Biochemist: The target is a cyanobacterial protein containing a restriction endonuclease domain: MQLSATEAQQIALEFLLQDWNIPDAISDWFVVISSRLMGQYWYIVEIGIAGLPDRWYIQVYDTGECDPNYTFVSPIKSTEIDTDLGEFPAIIAEVLSSERNSR

The starting binder is a nanobody, numbered sequentially along its chain: QVQLQESGGGLVQAGGSLRLSCAASGSISSISRTDWDRQAPGKQRELVATIFKKGLTLYADSVKGRFTISRDNAKNTVYLQMNSLKPEDTAVYYCNAKVRRRHGPDDEYWGQGTQVTVSS

Predicted structure:
Amino acid sequence: MQLSATEAQQIALEFLLQDWNIPDAISDWFVVISSRLMGQYWYIVEIGIAGLPDRWYIQVYDTGECDPNYTFVSPIKSTEIDTDLGEFPAIIAEVLSSERNSR
Amino acid sequence: QVQLQESGGGLVQAGGSLRLSCAASGSISSISRTDWDRQAPGKQRELVATIFKKGLTLYADSVKGRFTISRDNAKNTVYLQMNSLKPEDTAVYYCNAKVRRRHGPDDEYWGQGTQVTVSS
Repeated sequence: MQLSATEAQQIALEFLLQDWNIPDAISDWFVVISSRLMGQYWYIVEIGIAGLPDRWYIQVYDTGECDPNYTFVSPIKSTEIDTDLGEFPAIIAEVLSSERNSR
Repeated sequence: QVQLQESGGGLVQAGGSLRLSCAASGSISSISRTDWDRQAPGKQRELVATIFKKGLTLYADSVKGRFTISRDNAKNTVYLQMNSLKPEDTAVYYCNAKVRRRHGPDDEYWGQGTQVTVSS
């Protein structure tokens, strides 16, 4: 199978939302930043939260499967209390605190 | 737990059509994608078509334009409409449902398989 960039972006976004069980009502906080075809076989899709520097990098294979061992990168070091997350929905803050701590 | 039951296989002449059905029961709301795979004798199983929970569909190059995957949410059934069948499409066809797990490989559930035989 060959994926289009649009298909790869949709697959990666849905994978991340399902991985964290994100309710539909807050799914729009997650945005695709970019995608890149790697080695002619799969995509790397970059996903973030608007207004934050945190990034997920998710491999999408030509079968539509995603690597569950995606990369998360943030310039912000997490603590149990992340003051930059106070304006965000509680689930978003929870996801980012968890990702920032698991590095 | 997800249970899948396939039906609709059979013998058909080249150029003919068949529609396979995959009825799902159990914890079906957790299914992230449903696949049709096929395996011919002596060959590796191959992915034929996929439908994702949100409706995106993907097809193997060998079946694009001939096969259509679809879903009836009221009946919890995924279909594979197979048109313009060729002898090379002869295989056992399997329905496969995938359920996402946090930071791990998906849980997979398989149907029993249904035979499709295309005579020349």

Where do they meet?

Structural biologist: The target offers a helical face running from Glu7 to Trp20, flanked by loops bearing Met1, Leu3, Asp24 and Thr63 to Tyr70. Hydrophobic patches lie among acidic side chains, and the nanobody meets them with its CDR loops and framework Leu47. All structures and binding effects here are computed estimates that only experiments could confirm.

Biochemist: The starting design is our template, and each step alters its side chains. What about phenylalanine 52 to valine with tyrosine 59 to phenylalanine?

Structural biologist: In CDR2, Phe52 rests against the target's Ile11 and Gly64, while Tyr59 grazes Met1. Predicted binding is much weaker, with no reliable pose from which to read new contacts. Valine may be too short to span the ring's partners, though either replacement could contribute.

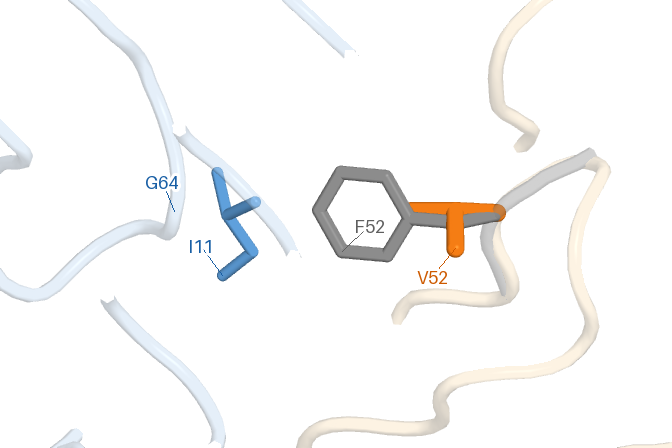
Phenylalanine 52 to valine, overlaid on the template's pose near Ile11 and Gly64, with the old side chain gray, the new one orange and target residues blue. These views use one predicted model apiece and draw its polar contacts as dashes; the text goes by what most predictions agree on, which may be fewer bonds.

Biochemist: And phenylalanine 52 to leucine with leucine 58 to phenylalanine?

Structural biologist: Leu58, also in CDR2, lies against the target's Met1 and Leu3. The variant scores far below the template and has no dependable placement. Both positions stay hydrophobic, so shape may matter as well as greasiness.

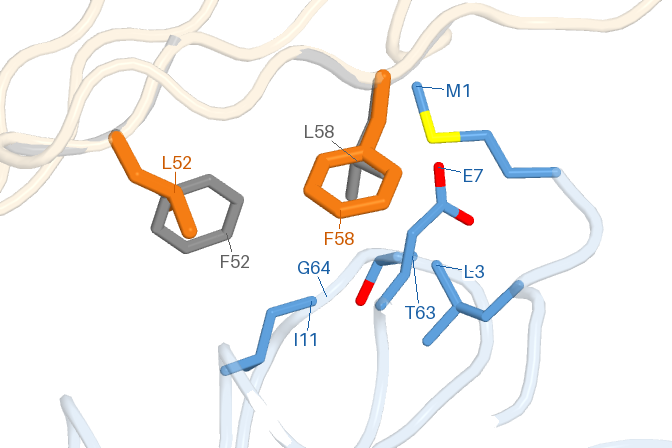
Phenylalanine 52 to leucine and leucine 58 to phenylalanine, overlaid near target Met1, Leu3, Ile11 and Gly64.

Biochemist: What happens with arginine 33 to glutamine and arginine 102 to glycine?

Structural biologist: Arg33 in CDR1 hydrogen-bonds to the target's backbone at Thr63 and Gly64. Arg102 in CDR3 lies against Trp20 and Asp19, forming a salt bridge with the latter. The pair is predicted to impair binding severely, leaving the pose uncertain. Removing positive charges plausibly hurts against this acidic surface.

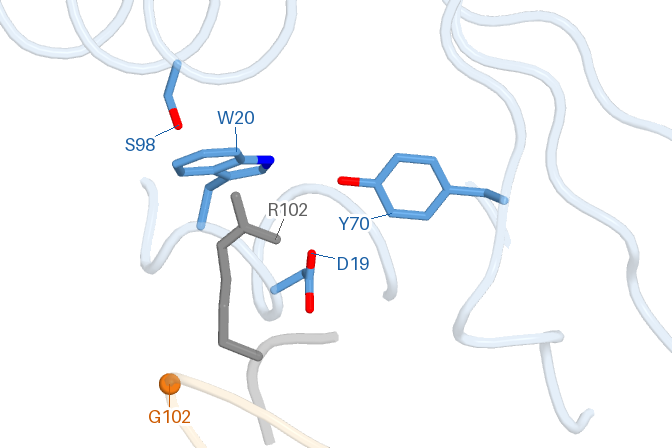
Arginine 102 to glycine, overlaid near target Asp19, Trp20 and Tyr70.

Biochemist: Take arginine 100 to phenylalanine with glycine 104 to glutamate.

Structural biologist: Both are in CDR3. Arg100 leans on the target's Phe15 and Gln18 and pairs with Asp19, while Gly104 brushes Pro68. Predicted binding is weaker, and no convincing pose emerges. A ring cannot supply the salt bridge, and glutamate may be unwelcome near the target's acids.

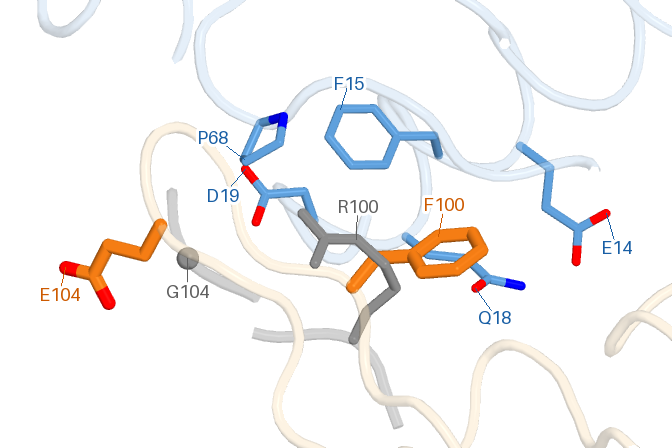
Arginine 100 to phenylalanine and glycine 104 to glutamate, with target Phe15, Gln18, Asp19 and Pro68.

Biochemist: How about arginine 100 to tyrosine with leucine 56 to phenylalanine?

Structural biologist: Leu56 in CDR2 shares the target's Ile11 with Phe52. This design scores well below the template, without a trustworthy pose. Tyrosine also lacks the charge to pair with Asp19, and a ring at 56 might crowd its neighbours.

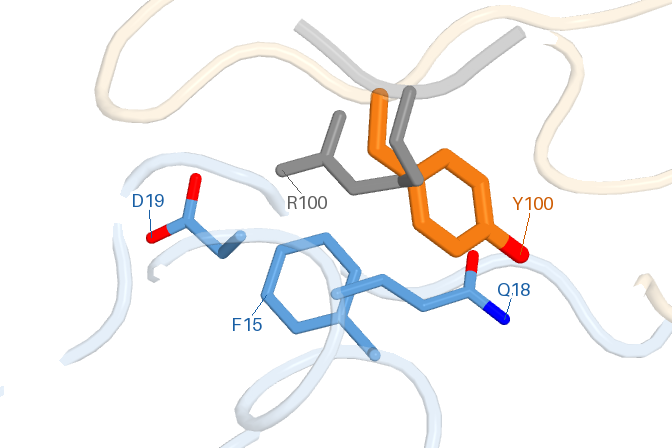
Arginine 100 to tyrosine, with target Phe15, Gln18 and Asp19.

Biochemist: What of isoleucine 28 to threonine and threonine 57 to leucine?

Structural biologist: Ile28 in CDR1 has no lasting hold on the target, and Thr57 in CDR2 only skims Glu7. Predicted binding is far weaker, and the placement becomes unclear. The contacts do not explain this loss.

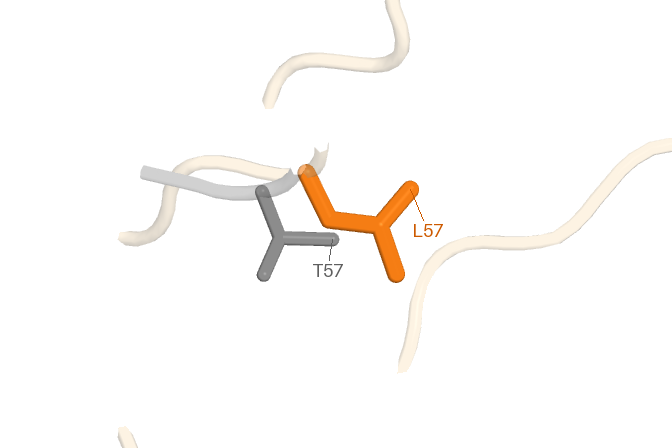
Threonine 57 to leucine, with no target residue close enough to draw.

Biochemist: Consider arginine 33 to lysine with tyrosine 59 to tryptophan.

Structural biologist: Arg33 has those backbone hydrogen bonds, and Tyr59 its faint touch on the target's Met1. Together the replacements are predicted to impair binding greatly, with no settled pose. Lysine keeps the charge but lacks arginine's broad, flat array of hydrogen-bond donors. That may matter, as may tryptophan's bulk.

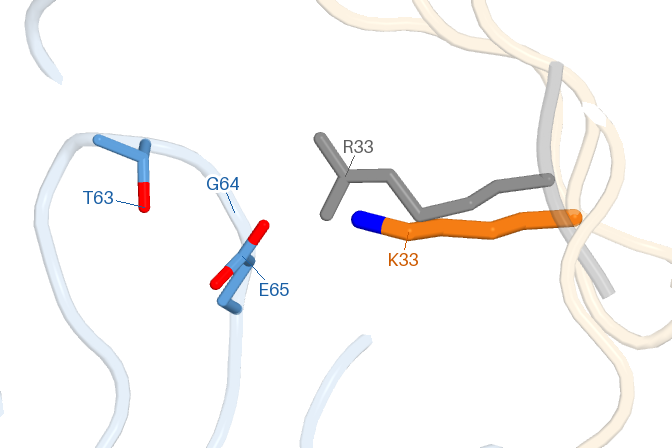
Arginine 33 to lysine, with target Thr63, Gly64 and Glu65.

Biochemist: And arginine 33 to glutamine alongside phenylalanine 52 to proline?

Structural biologist: The original residues converge on the target's Gly64, one by hydrogen bonding and one by packing. The variant scores far below the template and cannot be placed reliably. Glutamine has less reach, while proline removes the aromatic surface and may distort CDR2.

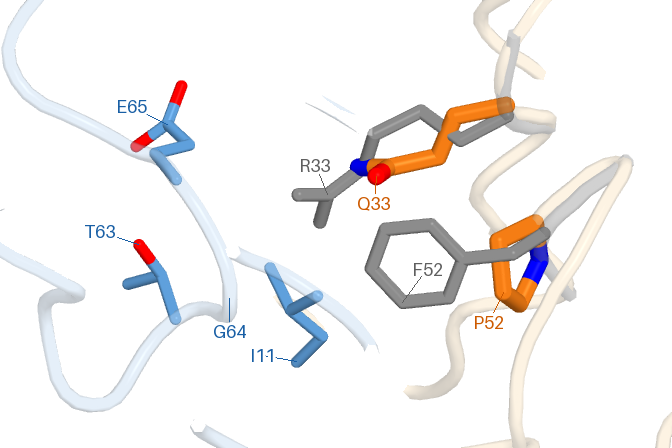
Arginine 33 to glutamine and phenylalanine 52 to proline, overlaid near target Ile11, Thr63 and Gly64.

Biochemist: What does serine 32 to arginine do with lysine 54 to tyrosine?

Structural biologist: Ser32 in CDR1 grazes the target's Gln18. Lys54 in CDR2 lies along Glu14 and forms a salt bridge with Asp24. Predicted binding is much weaker, and the pose is unresolved. Net charge is unchanged, so where the charge sits may be important.

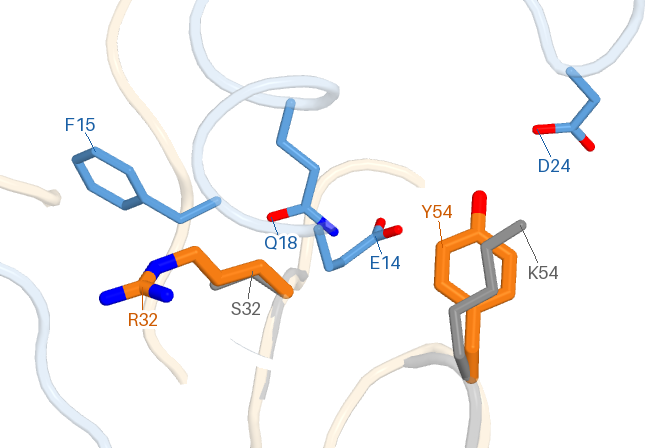
Serine 32 to arginine and lysine 54 to tyrosine, overlaid near target Glu14, Gln18 and Asp24.

Biochemist: Suppose we take lysine 54 to histidine and arginine 102 to methionine.

Structural biologist: These residues pair with the target's Asp24 and Asp19, respectively. Replacing them is predicted to impair binding sharply, with no credible pose. Histidine is mostly neutral and methionine is uncharged, so both salt bridges are probably forfeited.

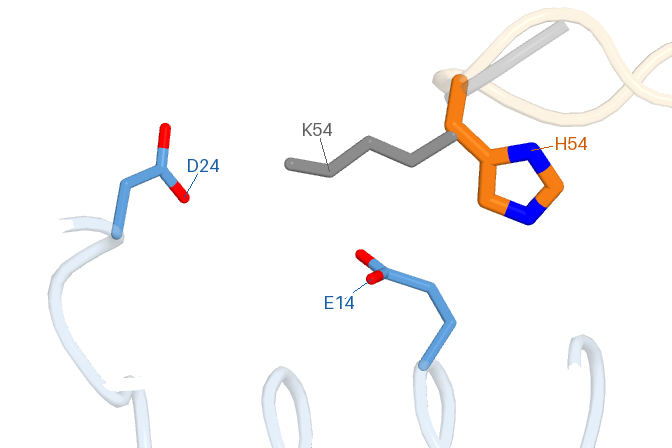
Lysine 54 to histidine, overlaid near target Glu14 and Asp24.

Biochemist: And serine 32 to threonine with lysine 54 to methionine?

Structural biologist: Ser32 is again marginal at the target's Gln18, and Lys54 sits by Glu14 and Asp24. The design scores far below the template, its placement in doubt. Methionine resembles lysine in shape but lacks its charge. That loss could explain every variant at 54 so far, although each carries another replacement.

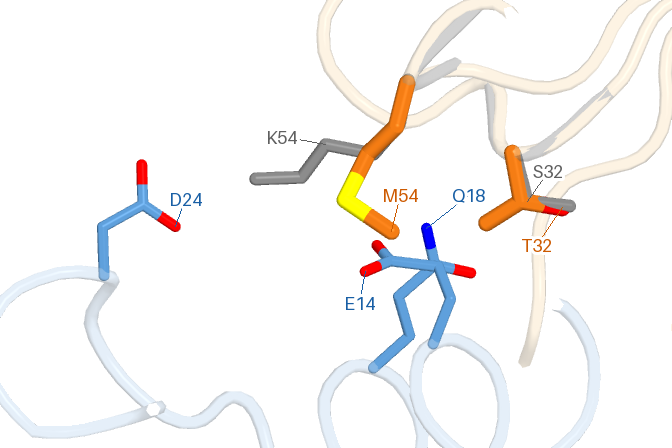
Serine 32 to threonine and lysine 54 to methionine, overlaid near target Glu14, Gln18 and Asp24.

Biochemist: What about valine 99 to lysine with histidine 103 to arginine?

Structural biologist: In CDR3, Val99 makes no persistent target contact, and His103 lightly touches Asp19, Trp20, Pro68 and Tyr70. This step is predicted to improve binding, and the variant becomes the template. Arg103 forms a salt bridge with the target's Glu99, while the binder's Lys99 still has no steady partner. Arginine's reach and charge offer a likely explanation, but the lysine could also contribute.

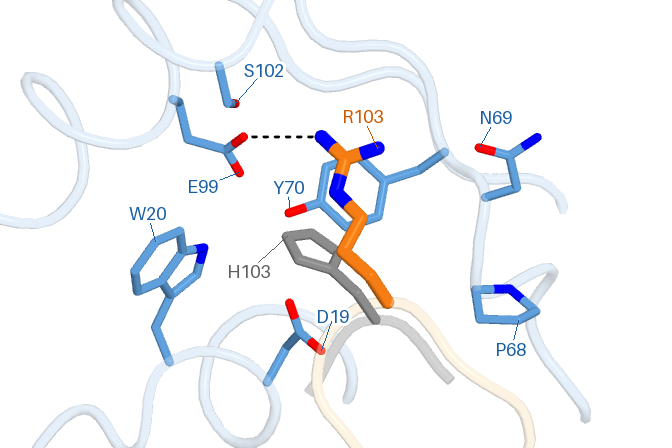
Histidine 103 to arginine, with target Asp19, Trp20, Pro68, Tyr70 and Glu99.

Biochemist: From that template, how do leucine 56 to arginine and proline 105 to phenylalanine fare?

Structural biologist: Leu56 covers the target's Ile11, and Pro105 in CDR3 brushes Pro68. Predicted binding is far weaker, with no firm pose. A charged group may suit that hydrophobic patch poorly, and losing proline could loosen CDR3.

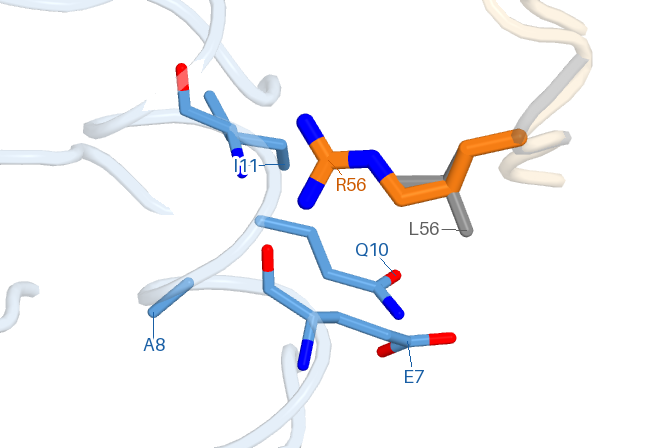
Leucine 56 to arginine, overlaid near target Glu7, Gln10 and Ile11.

Biochemist: What about phenylalanine 52 to tyrosine with leucine 58 to isoleucine?

Structural biologist: Phe52 sits against the target's Ile11 and Gly64, and Leu58 against Met1 and Leu3. The pair scores well below the template and yields no reliable pose. An added hydroxyl or a shifted branch might be enough to upset a close fit.

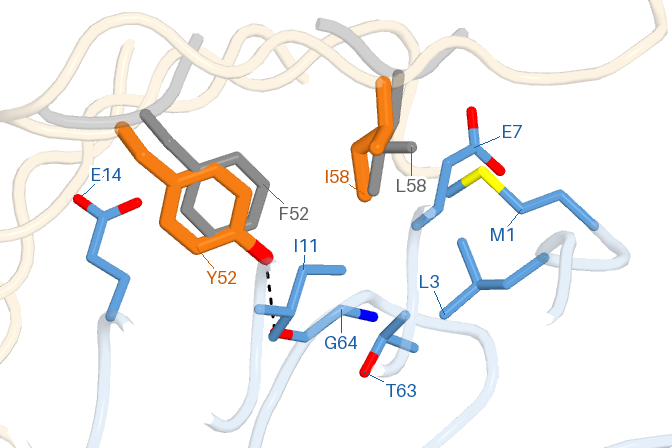
Phenylalanine 52 to tyrosine and leucine 58 to isoleucine, with target Met1, Leu3, Ile11 and Gly64.

Biochemist: And phenylalanine 52 to leucine with leucine 58 to isoleucine?

Structural biologist: The same hydrophobic contacts are at stake. Again predicted binding is much weaker and the pose uncertain. Isoleucine is common to this step and the previous one, so it could account for both, but so could losing phenylalanine's particular shape.

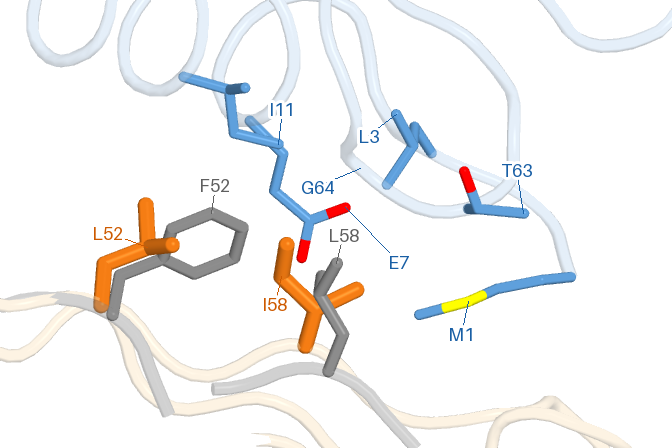
Phenylalanine 52 to leucine and leucine 58 to isoleucine, with target Met1, Leu3, Ile11 and Gly64.

Biochemist: Take glycine 104 to lysine with aspartate 107 to tyrosine.

Structural biologist: Gly104 skims the target's Pro68, and Asp107, also in CDR3, has no stable contact. The variant scores far above the template and takes its place. Lys104 still only grazes Pro68, and Tyr107 finds no regular partner. However, Arg103 gains a hydrogen bond from its own backbone to the target's Asp19, and another to the backbone of Tyr70. The replacements may settle the loop into a better shape, and their more positive net charge should suit this acidic site. Their individual shares are unknown.

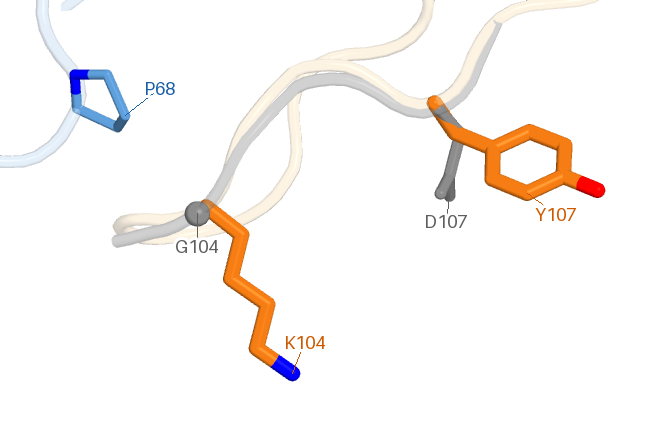
Glycine 104 to lysine and aspartate 107 to tyrosine, with target Pro68.

Biochemist: On this template, what comes of lysine 99 to glutamine and arginine 103 to histidine?

Structural biologist: Lys99 has no steady contact. Arg103 has those hydrogen bonds, rests on the target's Tyr70 and pairs with its Glu99. The step is predicted to impair binding. His103 keeps the Asp19 bond and the packing on Tyr70, but loses the salt bridge and the bond to Tyr70's backbone. Gln99 stays unengaged. This supports a role for arginine, though position 99 loses its charge at the same time.

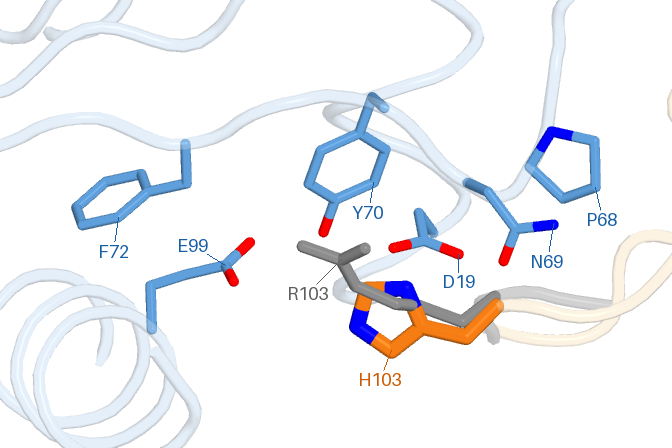
Arginine 103 to histidine, with target Asp19, Tyr70 and Glu99.

Biochemist: And arginine 33 to leucine with threonine 50 to tyrosine?

Structural biologist: Arg33 holds the target's backbone at Thr63 and Gly64, while Thr50 in CDR2 brushes Met1. Predicted binding is far weaker, without a dependable pose. Leucine's side chain cannot donate hydrogen bonds, and tyrosine may be too large for its position.

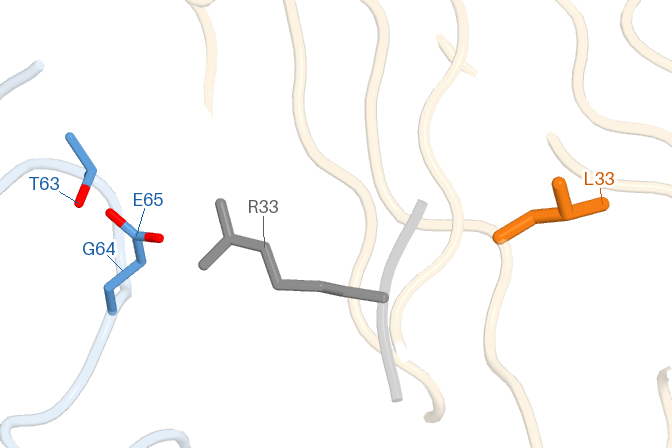
Arginine 33 to leucine, overlaid near target Thr63, Gly64 and Glu65.

Biochemist: Which design comes out best overall?

Structural biologist: The template carrying valine 99 to lysine, histidine 103 to arginine, glycine 104 to lysine and aspartate 107 to tyrosine: QVQLQESGGGLVQAGGSLRLSCAASGSISSISRTDWDRQAPGKQRELVATIFKKGLTLYADSVKGRFTISRDNAKNTVYLQMNSLKPEDTAVYYCNAKKRRRRKPDYEYWGQGTQVTVSS

Its predicted binding is much stronger than the starting design's, with moderate confidence in the interface. The original contacts persist, and Arg102 now also pairs with the target's Glu99 and hydrogen-bonds to Tyr70.

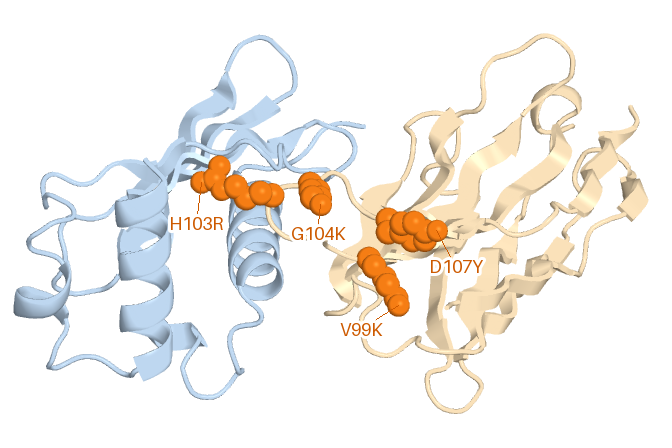
The final complex, with the target pale blue, the binder pale orange and side chains that differ from the start as orange spheres.

Biochemist: So what does this target want from a binder?

Structural biologist: The predictions favor closely fitted hydrophobic side chains flanked by long, positive ones. On the hydrophobic side, that means Phe52 and Leu56 against the target's Ile11, Leu58 against Met1 and Leu3, and Leu47 against Met1 and Thr63. Around them, Arg33 bonds to the Thr63 and Gly64 backbone, Lys54 meets Asp24, Arg100 and Arg102 meet Asp19, and Arg102 and Arg103 engage Tyr70 and Glu99. A more positive CDR3 is favored even where the side chains make little contact. The binder's Glu108 remains near the target's Glu65, a possible repulsion that no step tests.

The predictions argue against neutralizing those basic residues, putting charge on the Ile11 patch or reshaping 52 and 58, even conservatively. Since the replacements all come in pairs, these preferences are inferences, position by position.